Engineering a nanobody against a GNAT family N-acetyltransferase

A phenylalanine on one of the target's helices lay at the centre of the site, where several nanobody side chains met around its ring. The target was a GNAT family N-acetyltransferase from Alphaproteobacteria, and the binder was a nanobody (VHH) of 118 residues. All structures were computed, and every effect was judged by comparing predicted interfaces, with nothing measured.

Target sequence: MEETLKTERLVLRQPVITDAARMSQLLTDMDIVRMTCTIPYPYVPLAAEFWIMQHAACRRLGTSYGYAITKDGGEIMGVMDLFTNADGDREVGYWLGRPYWGNGYITEAAQAVIEEGFRTFDIDYIDAGYFYDNPASGRVLEKLGFERKDMGSNLYSVARGERAAGIELRLPRPATIKPIITEGQDARQAASTA

Starting nanobody sequence: EVQLVESGGGLVQPGGSLRLSCAASDYSLSDYGLGWYRQAPGKGREFVAAITIDGQTLYADSVKGRFTISRDNSKNTVYLQMNSLRAEDTAVYYCAASSSRSLFFDYWGQGTQVTVSS

This is the structural model for those sequences.
Amino acid sequence: MEETLKTERLVLRQPVITDAARMSQLLTDMDIVRMTCTIPYPYVPLAAEFWIMQHAACRRLGTSYGYAITKDGGEIMGVMDLFTNADGDREVGYWLGRPYWGNGYITEAAQAVIEEGFRTFDIDYIDAGYFYDNPASGRVLEKLGFERKDMGSNLYSVARGERAAGIELRLPRPATIKPIITEGQDARQAASTA
Amino acid sequence: EVQLVESGGGLVQPGGSLRLSCAASDYSLSDYGLGWYRQAPGKGREFVAAITIDGQTLYADSVKGRFTISRDNSKNTVYLQMNSLRAEDTAVYYCAASSSRSLFFDYWGQGTQVTVSS
């Protein structure tokens, strides 16, 4: 995976320690963290610092490839991660700060990371998931071509402290991935399976 | 299924030292980030220290320079060396483990009491 990915409007770069304060600020929003499996509430700066350090180790080991979503390499807006799930398959997980919602940024970032993932790895598919009560994430994943794997699942959310109904999906390796750059797309957060 | 067990807590005078240990019986810790948290009576759980899967360390400002986290993967154990102890270090200390894909600690021990009193 390239260390930096560029899109029409975004620069996807490596997370750095100086991102931690902005990450913790954006992740004080329960509407974001409750839609993830692994982000706790409240998310404090030391948790963000630890994640950034741990991610660097996981990238070296080839188990996770996370990107800070930025407009120009500057202030972090959110995270797009291609990680290895419990089944050993590649999976996307992401979140976007509330000030940046409604611009299609998650779809644009996900397209770039998914294309790079298929270019880099000899894999037949990429997995994703979202909580049933997050239909905006469902629309993003459907626009990207993800198909449901089953009727549903019961996913644990650290922020909620409970299991909630979730949907797990799979994107088969395409011959070509069309760019999905559209205005007005609601790019809220998605859940990743634990 | 991962069971974390802390040991080494006790009563110590101000300025003294203690070494906490935490071991797992069911699972190899080599693929986990490891950490220590503490909770004083009537307070929330507070981050103390953490160590990544590749050995990088992070400390709360209140303990930096006095506490040292380390890991020994061959013994499946994480340690917290606590020096220059103060009354405000009195708490139950919890060991924690974070899987490589987690943004937080997934597994927690039952805790060991540390009391700093003259």

Residues are numbered sequentially along each chain, without an antibody numbering scheme. The central phenylalanine was target Phe50, contacted by binder Ala50, Thr52 and Leu58 from CDR2 and Phe105 from CDR3. CDR2 followed the helical face from target Leu46 to Leu61, while CDR3 reached target Ile39, Pro40, Trp51 and Phe83. Each mutant was built on the running best, initially this starting design, and compared with it.

The first mutant was I53M/D54I, in CDR2, and its predicted affinity worsened. Binder Ile53 had rested against target Gln54 and Leu61. Methionine kept the backbone hydrogen bond to Gln54 and the Leu61 contact, but otherwise lay against Ala57 and Cys58. Binder Asp54 had formed a salt bridge with target Arg60, which isoleucine could not replace, although it still touched Ala57. Elsewhere, binder Ser102 gained a hydrogen bond to target Asp81, and binder Asp106 met target Thr38. The lost charge pair was a plausible cause, but the two changes were not tested separately. Neither was kept.

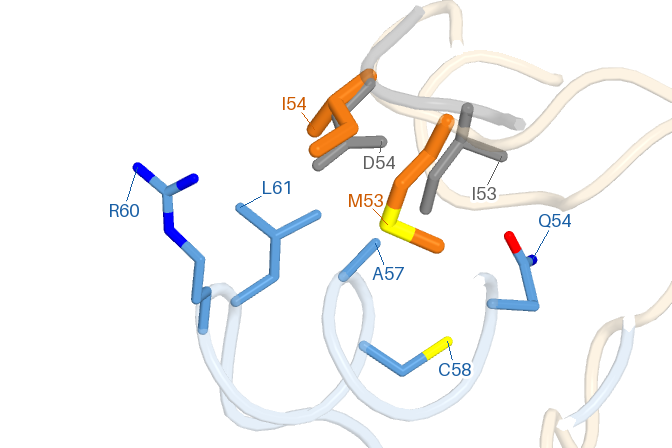
I53M/D54I near target Gln54, Ala57, Cys58, Arg60 and Leu61, with old side chains in gray, new ones in orange and target residues in blue. Only one of the repeated predictions is pictured each time, with dashes for its possible hydrogen bonds; the text goes by what most predictions agree on, which may be fewer bonds.

As for G33Q, in CDR1, the binder was predicted to bind far worse. Binder Gly33 had only grazed target Phe50 and Gln54, and with glutamine there the nanobody could not be placed reliably on the target. Glycine has no side chain, so its sparse contacts may have concealed a close approach with little room to spare. Glycine stayed.

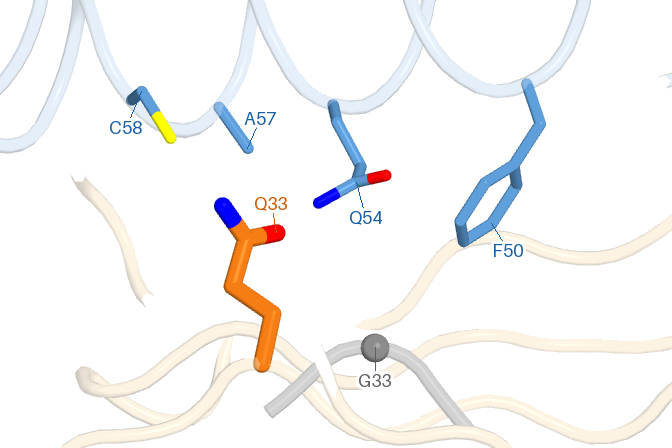
G33Q beside target Phe50, Gln54, Ala57 and Cys58.

With A50D, in CDR2, predicted affinity was severely compromised. The methyl group of binder Ala50 had sat against the ring of target Phe50, whereas the mutant gave no dependable arrangement of the complex. Aspartate would probably have had to shed water to fit beside that nonpolar ring, with little compensation for burying its charge. The change was discarded.

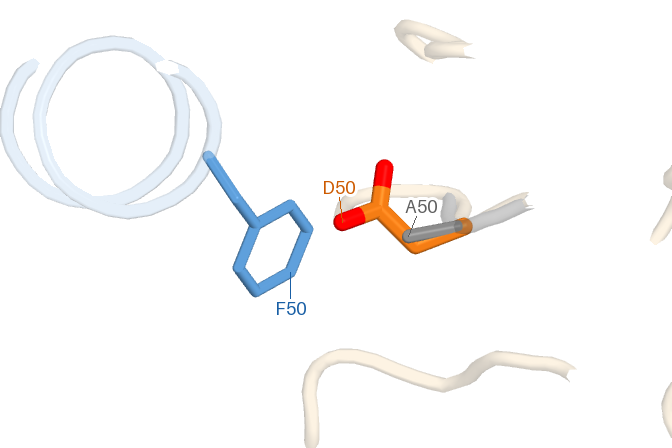
A50D, laid onto the earlier design's pose, beside target Phe50.

G33E was a large loss for predicted binding. In place of the glancing approach of binder Gly33 to target Phe50 and Gln54, it left the binding position uncertain. Glutamate is about the size of glutamine but charged. Since both fared badly, bulk was a simpler explanation than charge, and the starting design remained the running best.

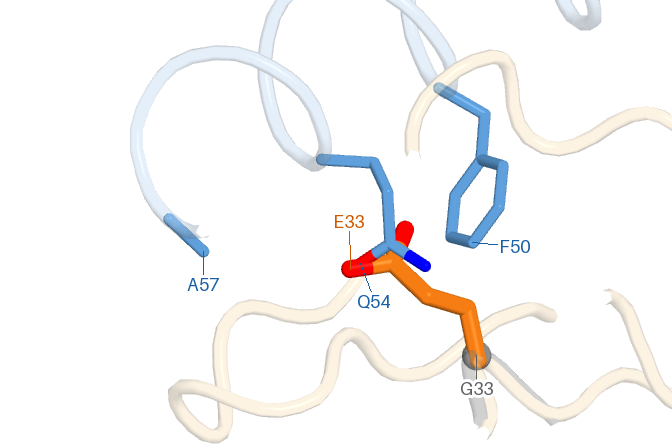
G33E, superimposed on the earlier design's pose, with target Phe50, Gln54 and Ala57.

The G33R/S98R mutant, set against the running best, was predicted to be a much weaker binder. Binder Gly33 and Ser98, the latter in CDR3, had both lightly brushed target Phe50 and Gln54. Two long, positive side chains were now directed at the same small patch, and no convincing complex emerged. The earlier results at position 33 suggested that G33R could have been enough, so little could be concluded about S98R. Both were dropped.

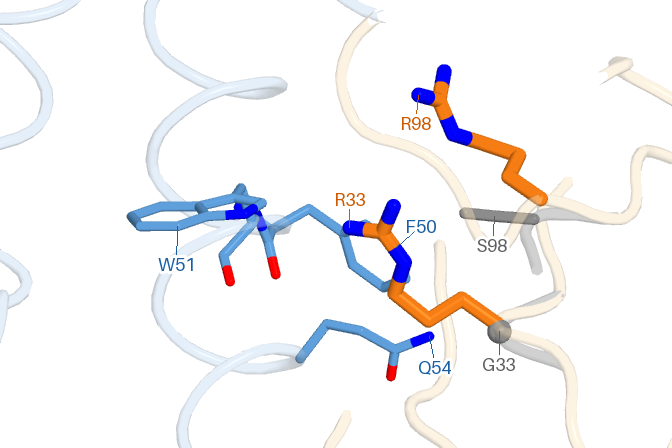
G33R/S98R, laid onto the earlier design's pose, near target Phe50, Trp51 and Gln54.

Next came G33I, and predicted affinity fell sharply. Isoleucine might suit an aromatic neighbour such as target Phe50, yet the slight contacts of binder Gly33 again gave way to an unreliable placement. Polar, acidic and hydrophobic replacements had now each fared badly on their own. The position probably lacked space for them, or needed the backbone freedom of glycine, which was retained.

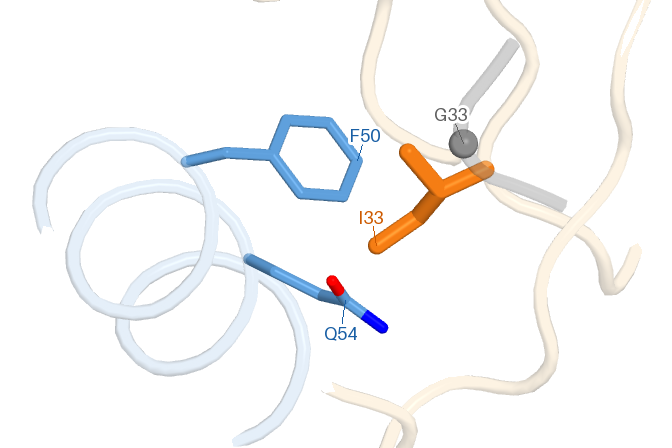
G33I beside target Phe50 and Gln54.

As for Q56K, in CDR2, the binder was expected to bind better. Binder Gln56 had scarcely reached target Met53, whereas lysine lay against it. The four methylene groups of lysine can cover a nonpolar neighbour while its charged tip stays in water, which may explain the gain. Q56K was carried forward in the new running best.

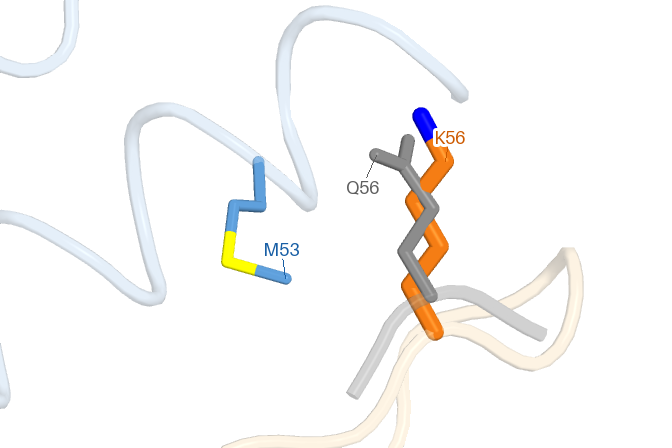
Q56K beside target Met53.

For R101D/S102M, in CDR3, predicted affinity was compromised. Aspartate at binder position 101 still contacted target Phe83, as arginine had. Binder Ser102 had hydrogen bonded to target Thr38, and methionine lost that bond while keeping both the packing against Thr38 and a backbone hydrogen bond to target Trp51. Binder Ser100 also lost its hydrogen bond to the backbone of target Thr84. The missing bonds or the reversed charge could have been responsible, and the pair was set aside.

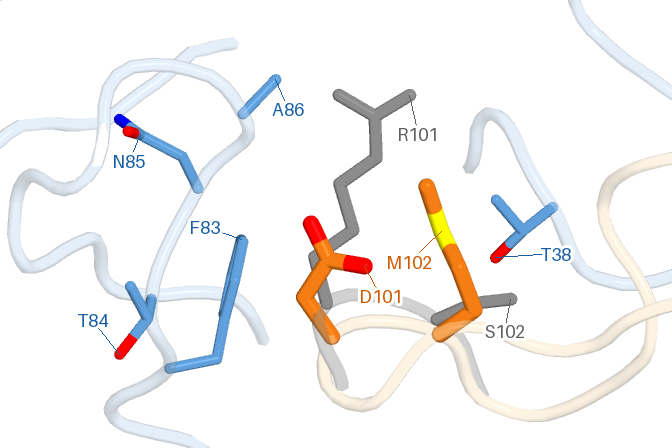
R101D/S102M with target Thr38, Phe83, Thr84, Asn85 and Ala86.

Y59F, in CDR2, was neutral for predicted binding. Binder Tyr59 made only marginal contact with target Leu46, and phenylalanine did the same, so the hydroxyl appeared to contribute little. A contact between binder Leu103 and target Ile39 disappeared without evident cost. The running best kept its tyrosine.

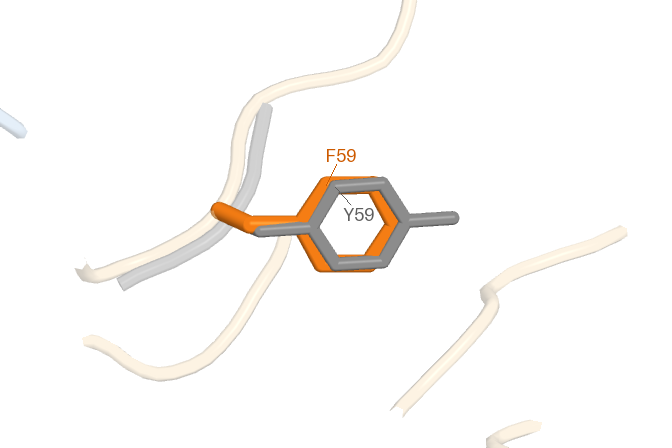
Y59F, with no target residue close enough to be drawn.

Compared with the running best, the CDR3 mutant F105Q/D106E was a weaker binder in the prediction. Binder Phe105 had packed against target Phe50, but glutamine only skimmed that ring, along with target Thr38 and Val158. Binder Asp106 had rested on Thr38, which glutamate hardly touched, and the bond from binder Ser100 to the target Thr84 backbone was lost. Removing an aromatic partner from the central phenylalanine was a likely cost, though it could not be separated from the other change. Neither was adopted.

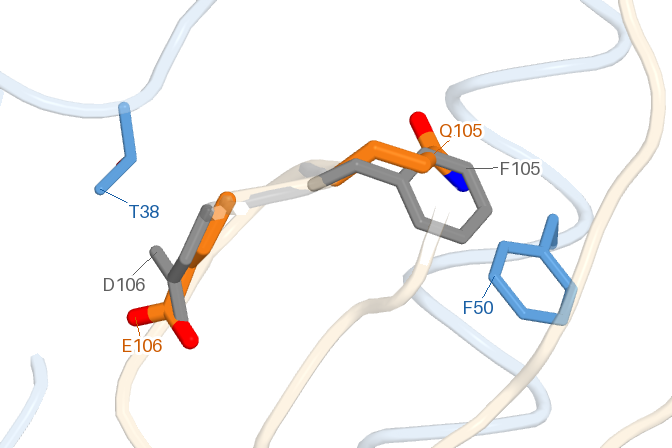
F105Q/D106E near target Thr38 and Phe50.

The next mutant was I53W, in CDR2, and its predicted affinity worsened greatly. Binder Ile53 had fitted against target Gln54 and Leu61, with a backbone hydrogen bond to Gln54. With tryptophan, no trustworthy binding position was found. Methionine had at least preserved that bond in the first mutant, suggesting that a flexible chain could be accommodated where a broad, rigid ring could not. Isoleucine stayed.

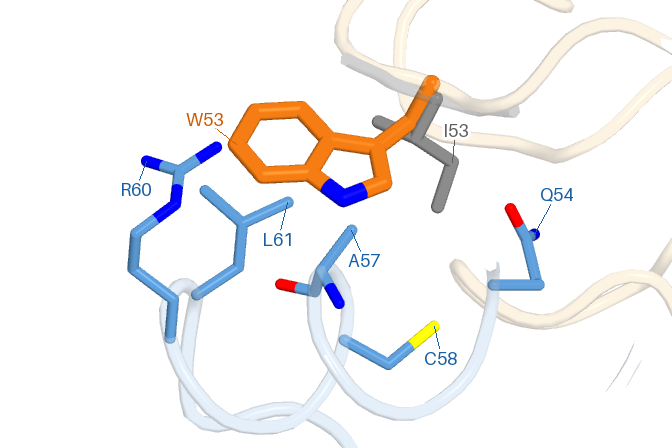
I53W, superimposed on the earlier design's pose, with target Gln54, Ala57, Cys58, Arg60 and Leu61.

With L103Y, in CDR3, the binder was predicted to bind far better. Binder Leu103 had contacted target Ile39 and Trp51 and made a backbone hydrogen bond to target Tyr43. Tyrosine kept these, added packing against Tyr43 and Trp95, and formed a hydrogen bond to Trp95 and a backbone hydrogen bond to target Thr38. It seemed to fill a largely aromatic pocket more completely while supplying a polar partner within it. This evidently outweighed the loss of contacts from binder Ser100 to target Thr63 and Thr84, and from binder Phe104 to Tyr43. L103Y joined Q56K in the running best.

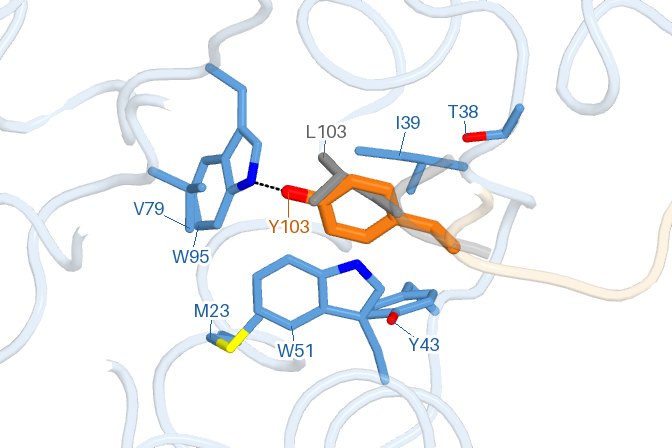
L103Y among target Met23, Thr38, Ile39, Tyr43, Trp51, Val79 and Trp95.

Under F104D, also in CDR3, predicted affinity was essentially unaltered. Aspartate lay against target Pro40 as binder Phe104 had, suggesting that the position did not need a ring and was exposed enough to tolerate charge. Binder Leu58 gained a contact with target Met53, while binder Ile53 lost target Leu61 and binder Tyr103 lost its backbone bond to target Thr38. The running best was unchanged.

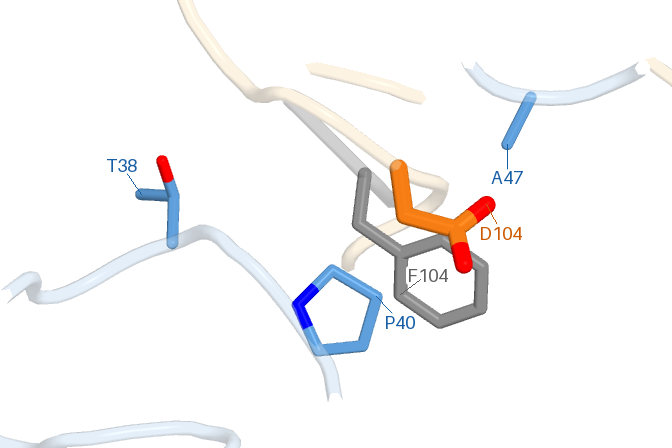
F104D near target Thr38, Pro40 and Ala47.

Y103W was a loss for predicted binding. Tryptophan retained the packing and backbone bonds of binder Tyr103 and also reached target Met23 and Val79, while binder Arg101 gained a contact with target Asn85. However, the hydrogen bond to target Trp95 was gone. Both leucine and tryptophan lacked this bond and fared worse than tyrosine, so a well-placed hydroxyl probably mattered more than extra nonpolar surface. Tyrosine was retained.

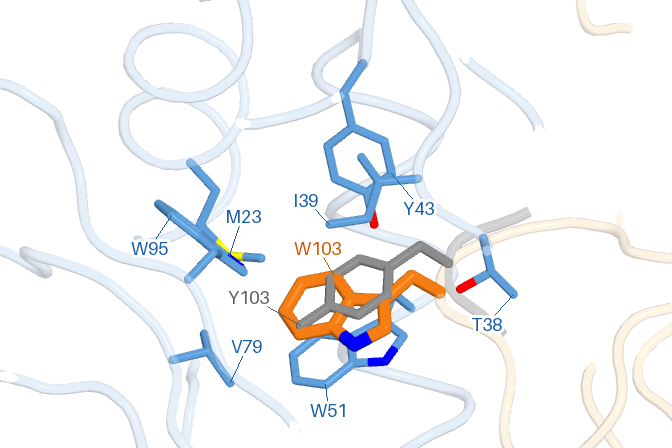
Y103W among target Met23, Thr38, Ile39, Tyr43, Trp51, Val79 and Trp95.

The CDR2 mutant I51K, set against the running best, was predicted to be a far weaker binder. Binder Ile51 and its replacement both made only slight contact with target Phe50, and binder Ser98 even gained a backbone hydrogen bond to target Gln54. The contacts did not explain the result. This isoleucine usually points into a nanobody's core, so lysine may have disturbed the support for CDR2. The change was rejected.

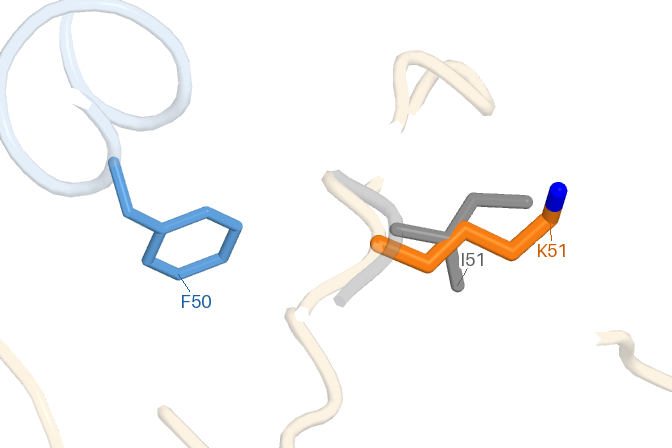
I51K near target Phe50.

With S98Q/F104D, in CDR3, predicted affinity improved. Binder Ser98 had only brushed target Gln54, whereas glutamine packed against target Phe50 and made a backbone hydrogen bond with Gln54. Binder Asp104 kept the contact with target Pro40, and binder Leu58 gained target Met53, as with F104D alone. Because that single change had been neutral on the same background, the gain most likely came from S98Q, whose longer side chain could reach the central ring. Both changes were carried forward.

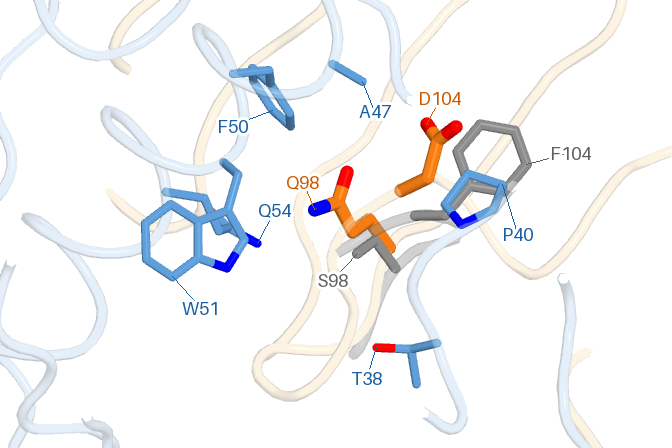
S98Q/F104D with target Thr38, Pro40, Ala47, Phe50, Trp51 and Gln54.

The best design overall was therefore Q56K/S98Q/L103Y/F104D. It had a confidently modelled interface and was predicted to bind far better than the starting nanobody.

Final nanobody sequence: EVQLVESGGGLVQPGGSLRLSCAASDYSLSDYGLGWYRQAPGKGREFVAAITIDGKTLYADSVKGRFTISRDNSKNTVYLQMNSLRAEDTAVYYCAAQSSRSYDFDYWGQGTQVTVSS

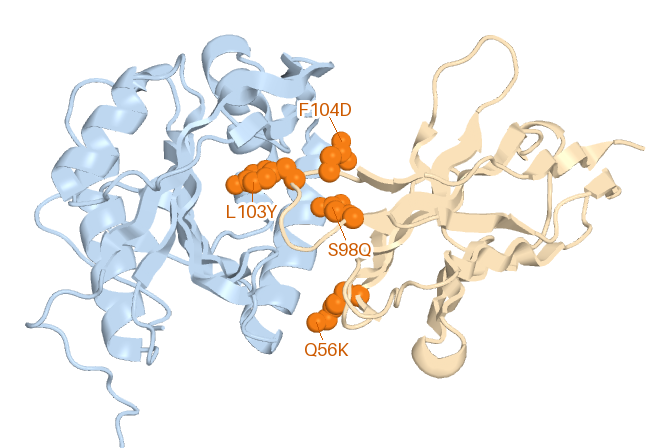
The whole final complex, with the target in pale blue, the binder in pale orange and the side chains that differ from the start as orange spheres.

The predictions favored a binder that held two neighbouring parts of this target. The pocket formed by target Leu27, Ile39, Tyr43, Trp51 and Trp95 was best served by tyrosine at binder position 103, combining a ring with a hydrogen bond to Trp95. Around target Phe50, the favored arrangement was glycine at binder position 33, alanine at 50, glutamine at 98 and phenylalanine at 105, with Thr52 and Leu58 completing the cover. Further along the helix, binder Ile53 fitted against target Gln54 and Leu61, and binder Asp54 paired with target Arg60. Lysine was preferred to glutamine at binder position 56, although in the final model it lay near the like charge of Arg60 and its Met53 contact was no longer evident. Binder positions 59 and 104 tolerated the changes tried.

The predictions argued against bulk at binder position 33, charge at 50 or 51, and tryptophan at 53 or 103. Less certainly, since the evidence came from paired changes, they favored preserving binder Asp54, Ser102 and Phe105 for their contacts with target Arg60, Thr38 and Phe50, respectively.